# Editing a minibinder against Thermoplasma archease

Our target is the protein archease from Thermoplasma.

Target sequence: MDSDDNRTLSYEVVDHESDIGVIVYGKTYEELFSNAVYAMADLIVDVSRLKENRKMHEVITGKTPEDIMVNLLSRVLFYLDTYYILYYRITSKYSDGELDAYFYGSEIPEGIEYRNVIKAVTYSDLAVKPEEGYAKIIFDL

Starting binder: MTLEELSARAEEVQEGDETLYIVPVPYEDENGEEREGKVRVKAEKIEEHVALLENYRLVDAGEFEVDGEPEPEYEVRPLDR

A model of the two together, with the target as the first chain:
């Protein structure tokens, strides 16, 4: 990551064979989920070019924080892949088995350049560890 | 609403190189009444839209402001809640 990039250092890109991943930082589950959503969205398009004109509330469930991370990010991909809506920011409350989240995003503008096409969120090396200050997620391209 | 009903009501549109359908979407308004809106769906993803409608209800959650203009807010709520 170039230090003169106009993005903040909210995530690091990691290479994983022919796929791509991120490491995000945060000391709470909510921070890690928020930063993961932003990171995945920014891998797809330049988020700074989007207008935040879509808002939605949904509760994401899962047996573990890792399951919730996969379900959360997969849900973001679902809305993008089905409706051309990219949710790139969330506010949320994490409790056992649930992430109560407000999603903020944008319809994808005509002519926007995609950085990557992410096919799926994987369980490869997946970690959600607020006690260690990070989460790691690998995506299929 | 069934895949057949949605397909019969879909309006095909072109946006750049992409084919989209404008399809009906049921939602619950602020008074709890069933209403119908429209949504843009990728042509090859109409079955995924049907699957959303089979498992979730959209509920009108009011409006939020974007650059001085109102935009709708929705809750996506599982049908079993």
């Amino acid at each position: 990551m170039d230090s003169d990039d106009n993005r903040t250092l909210s995530y690091e890109v990691v290479d994983h064979e022919s796929d791509i991943g991120v490491i995000v930082y945060g000391k709470t589950y909510e921070e890690l989920f928020s930063n993961a959503v932003y990171a995945m969205a920014d891998l797809i398009v330049d988020v700074s070019r989007l207008k935040e004109n879509r808002k939605m509330h949904e509760v994401i469930t899962g047996k573990t924080p890792e399951d919730i991370m996969v379900n959360l990010l997969s849900r973001v991909l679902f809305y993008l892949d089905t409706y051309y809506i990219l949710y790139y920011r969330i506010t949320s409350k994490y409790s056992d088995g649930e992430l109560d989240a407000y999603f903020y995003g944008s319809e994808i503008p005509e002519g926007i350049e995609y950085r990557n096409v992410i096919k799926a969120v994987t369980y490869s090396d997946l970690a959600v560890k607020p006690e260690e200050g990070y989460a790691k997620i690998i995506f299929d391209l | 609403m069934t895949l057949e009903e949605l397909s019969a009501r879909a309006e095909e549109v072109q946006e750049g190189d992409e084919t989209l359908y404008i399809v009906p979407v049921p939602y619950e308004d602020e008074n709890g009444e069933e209403r119908e809106g429209k949504v843009r769906v990728k042509a090859e993803k109409i079955e995924e839209h049907v699957a959303l409608l089979e498992n979730y209800r959209l509920v009108d959650a009011g409006e939020f402001e974007v650059d001085g203009e109102p935009e709708p807010e929705y809750e996506v709520r599982p049908l079993d809640r």

Every structure and every verdict on binding here comes from computation, not from experiment.

## The helix contacts and the paired strands

We begin with K45L/E71V, and the predicted effect is strongly negative. In the starting design, our first baseline, binder Lys45 rests against target Asp81 and Thr82, while binder Glu71 forms a salt bridge with target Arg54. The candidate has no reliable bound pose. Both edits put a hydrocarbon side chain where a charge complements the target, which may explain the loss.

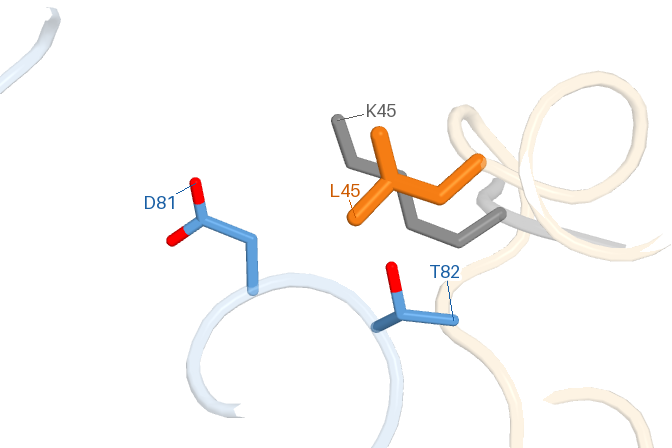
K45L is shown beside target Asp81 and Thr82, with the old side chain gray, the new one orange and target residues blue. The close-ups each come from a single predicted structure, whose polar contacts are dashed; some don't hold up in repeat predictions, and the text doesn't count them.

Next comes G16N/E48M/V76I, a much poorer predicted binder. Binder Gly16 and Glu48 only graze the target in the baseline. Binder Val76, however, lies against target Met56 and Glu58 and shares a backbone hydrogen bond with His57 between them, as paired strands do. Isoleucine might crowd that pairing, but the model cannot place this candidate with confidence, and any of the edits could be responsible.

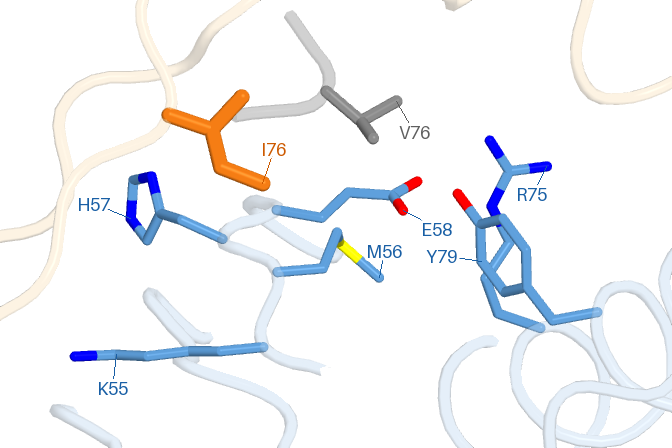
V76I is overlaid on the baseline pose, among target Lys55, Met56, His57, Glu58, Arg75 and Tyr79.

With F64Y/E73D/V76L, the design is far less likely to bind, by the model. Binder Phe64 normally covers target Asn53, Arg54 and Lys55, and binder Glu73 forms a salt bridge with that lysine. Tyrosine adds a hydroxyl, aspartate shortens the acid's reach, and leucine enlarges the side chain at the strand pairing. No dependable complex emerges to tell us which matters.

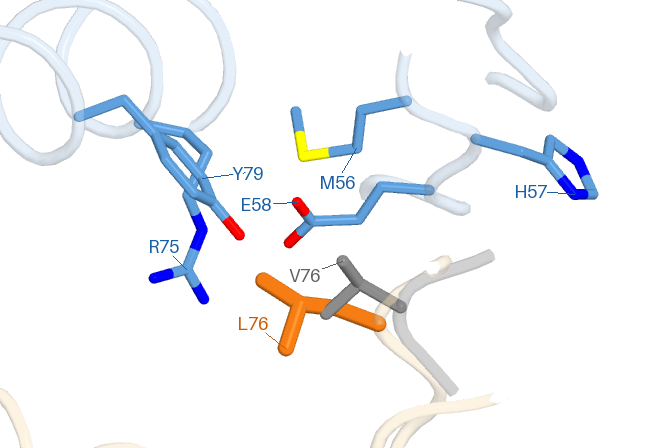
V76L appears with target Met56, His57, Glu58, Arg75 and Tyr79.

Now consider K42Y/E75T/V76K. Its predicted effect is large and negative, and its pose is uncertain. In the baseline, binder Lys42 touches target Asp81 and Tyr84 and hydrogen-bonds to the backbone of Asp81, while binder Glu75 leans on target His57. Lysine plausibly suits that acidic helix end better than tyrosine, though the new charge at binder position 76 could also be costly.

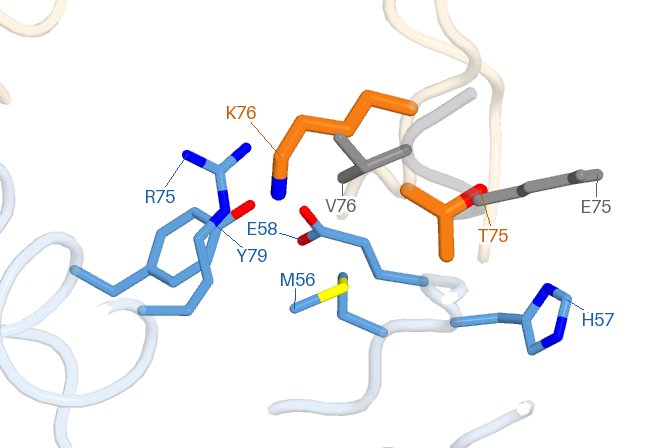
V76K and E75T are superimposed on the baseline pose near target Met56, His57, Glu58, Arg75 and Tyr79.

The candidate E18T/E75S is a better predicted binder. Binder Ser75 keeps the contact that glutamate has with target His57 and adds a hydrogen bond, suggesting that a short hydroxyl side chain fits well beside the imidazole ring. Binder Thr18 only brushes target Tyr84, giving up glutamate's packing and hydrogen bond. Elsewhere, binder Glu73 gains contact with target Tyr102, and binder Tyr74 loses its backbone bond to target Lys55. We cannot divide the credit, and both edits enter the baseline.

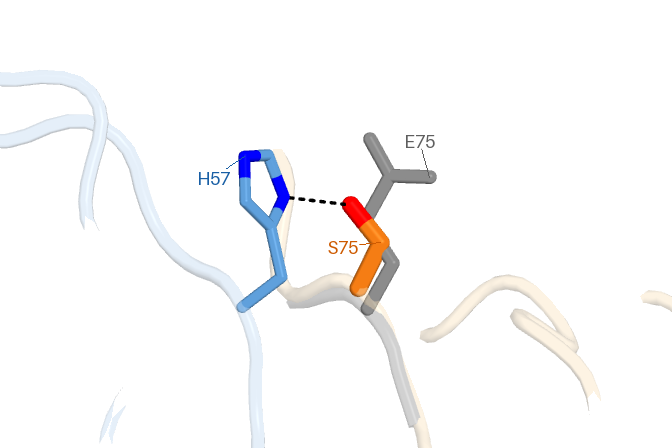
E75S is shown next to target His57.

## The aromatic patch and its flanks

We turn to L52V/F64V, which the model finds much less likely to bind. Binder Leu52 nestles against Phe78 and Tyr83 on the target helix, while binder Phe64 lies along the target strand. Valine is still hydrophobic but smaller than either, so it may fall short of both surfaces, and it is less comfortable in a helix than leucine. That remains an inference, since the candidate has no trustworthy pose.

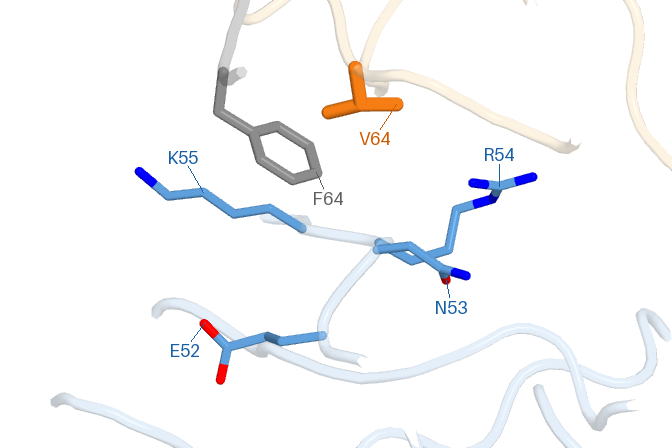
F64V is laid over the baseline pose beside target Glu52, Asn53, Arg54 and Lys55.

For R40F/E48Y, the predicted effect is sharply negative. Binder Arg40 forms a salt bridge with target Glu107, which phenylalanine cannot do. Binder Glu48 sits at the fringe of target Phe78 and Thr82, where a tyrosine could in principle add aromatic packing. The model settles on no convincing complex, so we have no evidence of such compensation.

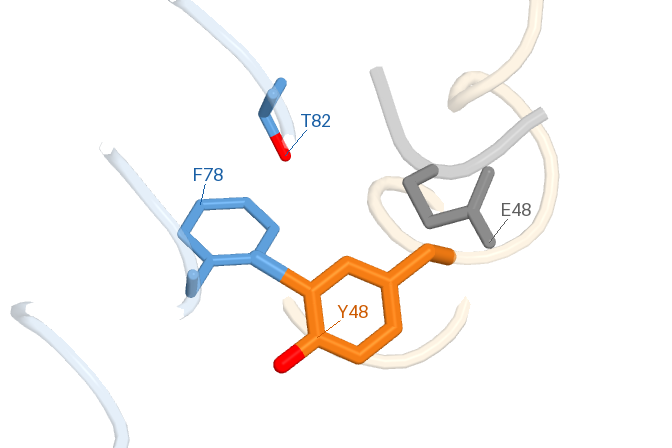
E48Y is drawn with target Phe78 and Thr82.

What about R40M/H49M/V66Y? It is a far poorer predicted binder, with no secure placement on the target. The charge facing target Glu107 disappears again. Binder His49 both touches and hydrogen-bonds to target Tyr83, and methionine is a poor substitute in that polar role. Binder Val66, next to target Asn53, also becomes much bulkier. Losing the polar pairings is a reasonable, unproven explanation.

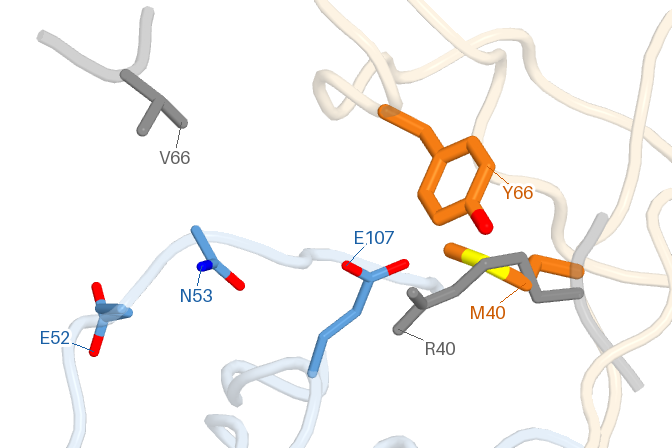
R40M and V66Y are mapped onto the baseline pose with target Glu52, Asn53 and Glu107.

L52R/R81W makes binding much less likely in the model. Binder Arg81, at the end of the chain, has no consistent target partner, so suspicion falls on binder Leu52. Arginine there would bring a charge against the rings of target Phe78 and Tyr83, where leucine offers a nonpolar surface. The pose is unresolved, however, and the tryptophan may contribute.

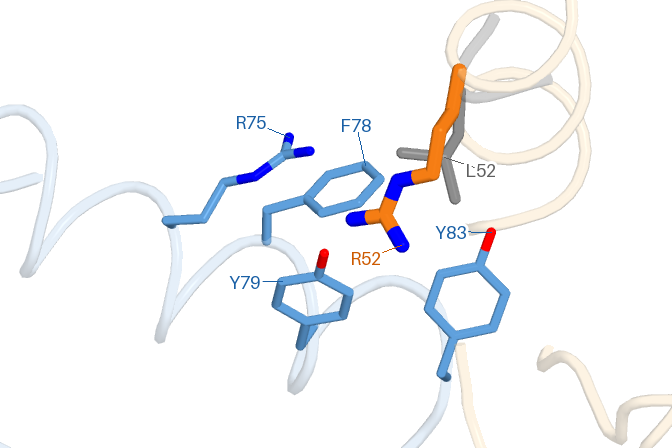
L52R is overlaid on the baseline pose among target Arg75, Phe78, Tyr79 and Tyr83.

## The strand edge and the target loops

Our next candidate, K45W/E73L/V76W, has a strongly negative predicted effect. Leucine removes the charge with which binder Glu73 pairs with target Lys55. The tryptophans put large rings where binder Lys45 meets the target helix and binder Val76 meets the target strand. Crowding and lost charge pairing are both plausible, although there is no reliable structure in which to check them.

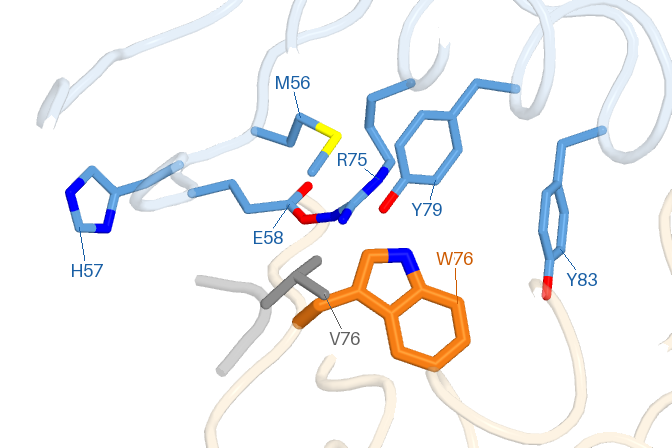
V76W is shown with target Met56, His57, Glu58, Arg75, Tyr79 and Tyr83.

G16Y/V76R gives a much poorer predicted binder. Where glycine just skims target Glu110, binder Tyr16 reaches target Tyr84, Ile108 and Glu110, with hydrogen bonds to the latter two. Binder Arg76 keeps valine's contacts and adds packing and a hydrogen bond with target Tyr79. These contacts do not explain the result, so notice that a busier interface need not be a more favorable one.

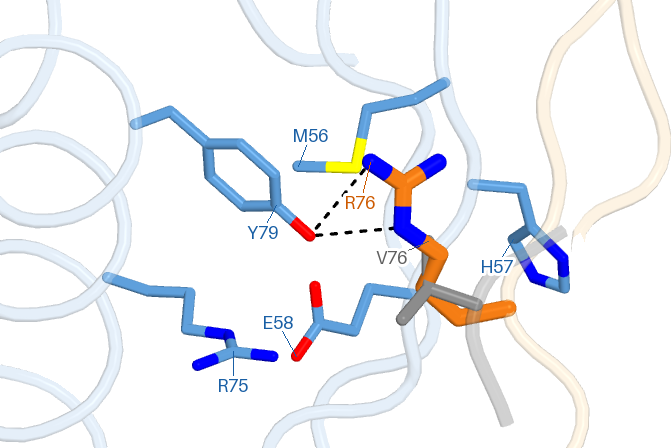
V76R appears among target Met56, His57, Glu58, Arg75 and Tyr79.

By the model, E48G/E73Y is far less likely to bind. Binder Glu73 lies against target Lys55 and Tyr102, and tyrosine cannot preserve its salt bridge to the lysine. Binder Glu48 makes little contact, but it belongs to a helix that flexible glycine could destabilize. With no well-defined pose, we cannot separate an interface problem from a folding problem.

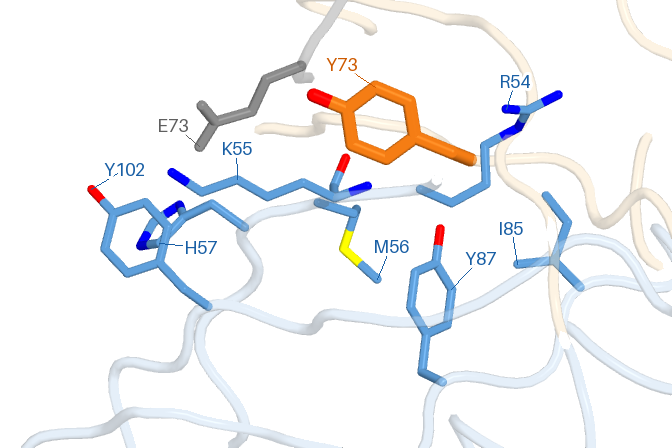
E73Y is superimposed on the baseline pose near target residues including Lys55, His57 and Tyr102.

Now take E15L/E73S, whose predicted effect is strongly positive. Binder Glu15 hardly reaches target Glu110 and shares its negative charge, whereas Leu15 packs against both that residue and target Tyr84. Trading possible repulsion for nonpolar contact is an appealing explanation, though the edit is not tested alone. Binder Ser73 still touches target Lys55, without the salt bridge or the contact with target Tyr102, so that bridge is evidently dispensable here. Binder Arg40 and Lys42 gain packing against target Glu107 and Thr82, respectively, while binder Val76 loses touch with target Met56. This candidate becomes the baseline.

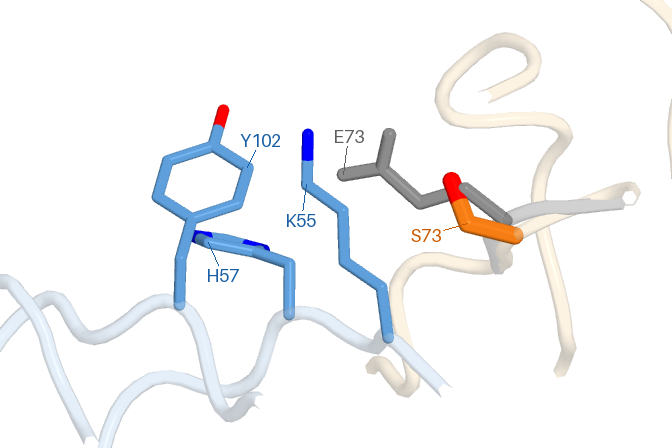
E73S is drawn beside target Lys55, His57 and Tyr102.

## The end of the target helix

With L20Y/K42P, we get a far poorer predicted binder that the model cannot position reliably. In the baseline, binder Lys42 contacts target Asp81, Thr82 and Tyr84 and shares a backbone hydrogen bond with Thr82. Proline has neither a charged side chain nor a backbone amide hydrogen, and it tends to disrupt strands, so it could undo this whole arrangement. Replacing binder Leu20 with tyrosine may also disturb its fit against target Tyr84.

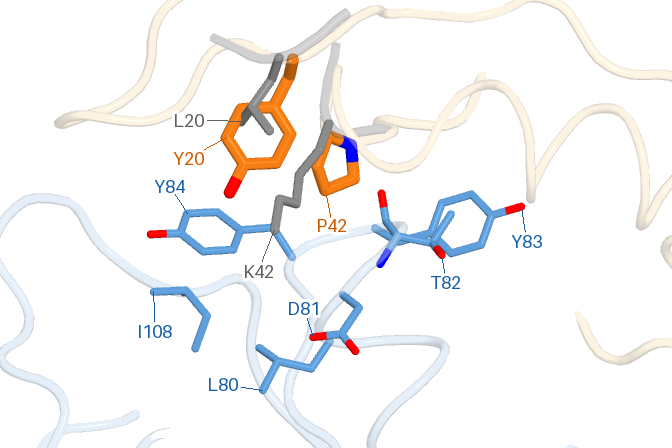
K42P and L20Y are placed on the baseline pose with target Leu80 through Tyr84 and Ile108.

## The binder's fourth and fifth strands

D60Q/S73E/V76L leaves predicted binding essentially unchanged. Binder position 60 has no lasting target contact as either aspartate or glutamine. Binder Glu73 touches target Lys55, as serine does, without a salt bridge in this structure. Binder Leu76 keeps the backbone bond to target His57 and the contact with target Glu58, and it also reaches target Met56. Leucine can therefore fit here, but we keep the existing baseline.

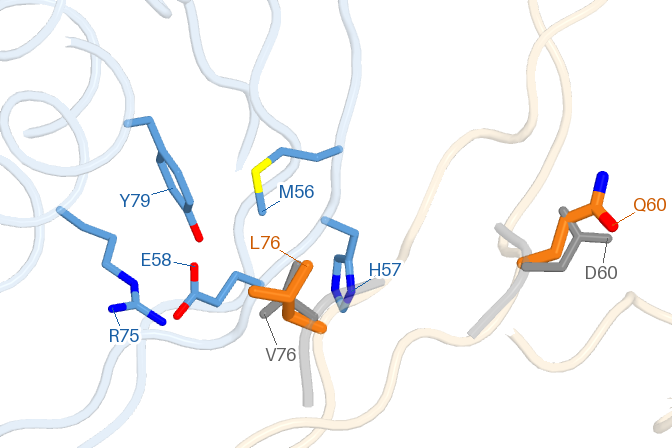
V76L and D60Q are shown with target Met56, His57, Glu58, Arg75 and Tyr79.

For D60Q/V76L, the predicted effect is negative. Binder Leu76 again reaches target Met56, and binder Gln60 again has no steady partner. Elsewhere, binder Leu20, Arg40 and Val66 lose their packing against target Tyr84, Glu107 and Asn53, respectively. This candidate differs from the previous one only at binder position 73, so glutamate appears preferable to serine in this setting, perhaps because it complements the nearby target lysine.

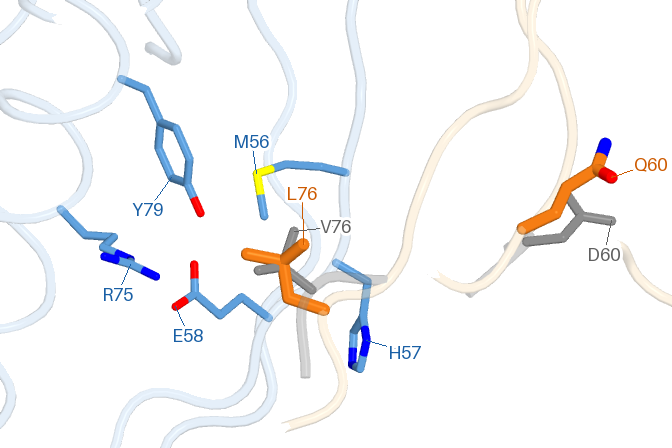
V76L and D60Q appear in a view containing target Met56, His57, Glu58, Arg75 and Tyr79.

The candidate D60Q/A61V/S73E is more likely to bind, by the model. Binder Glu73 adds a salt bridge to the contact that serine makes with target Lys55, while binder Phe64 loses contact with target Asn53. Binder positions 60 and 61 have no steady target partners before or after. The restored charge pair is a plausible contributor, and valine may help by favoring strand structure, but neither is isolated here. All three edits are kept.

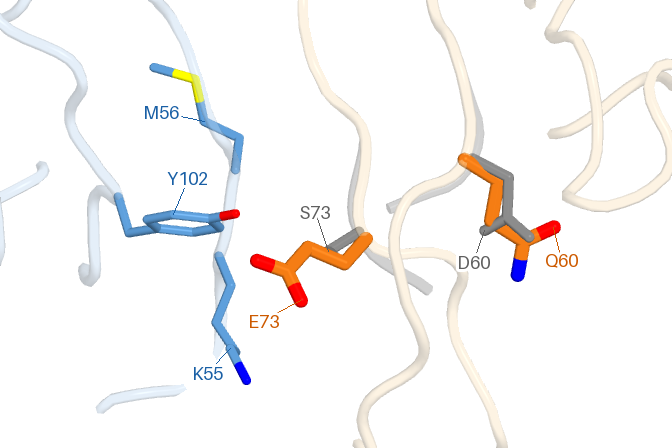
S73E and D60Q are shown with target Lys55, Met56 and Tyr102.

## The whole interface

That last candidate is our best overall, a far better predicted binder than the start, with a confidently modelled interface. It carries E15L/E18T/D60Q/A61V/E75S, and binder position 73 is back to its original glutamate.

Final binder: MTLEELSARAEEVQLGDTTLYIVPVPYEDENGEEREGKVRVKAEKIEEHVALLENYRLVQVGEFEVDGEPEPEYSVRPLDR

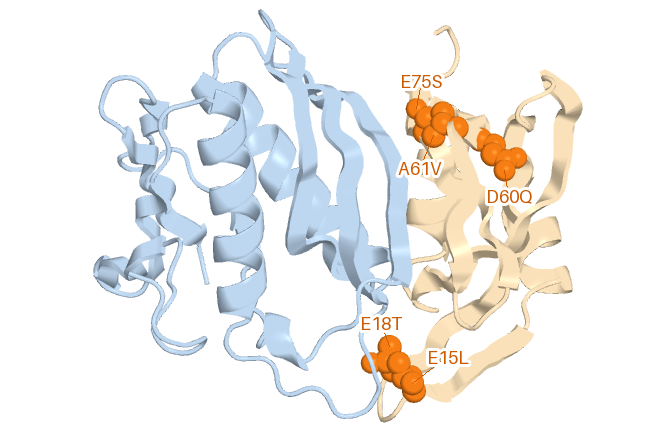
The final complex has the target in pale blue and the binder in pale orange, with side chains that differ from the start as orange spheres.

So what does this target want from a binder? Around its aromatic residues, Phe78, Tyr83 and Tyr84, the predictions favor aliphatic packing from binder Leu15, Leu20, Val39, Val41 and Leu52. Polar partners complete that patch in the final model, where binder His49 hydrogen-bonds to target Tyr83 and binder Thr18 to target Tyr84.

They also favor complementary charges: binder Lys42 and Lys45 by target Asp81, binder Arg40 by target Glu107, and binder Glu73 by target Lys55, although serine is tolerated there. Along the target strand, the favored design has an aromatic Phe64, a small polar Ser75 and a compact Val76, with the backbones of binder Tyr74 and Val76 bonded to target His57.

The predictions argue against shrinking or charging binder Leu52, stripping the basic residues of their charge, putting proline at binder position 42, or placing very large or charged side chains at binder position 76. Because these edits come in combinations, each warning is an inference about predicted binding.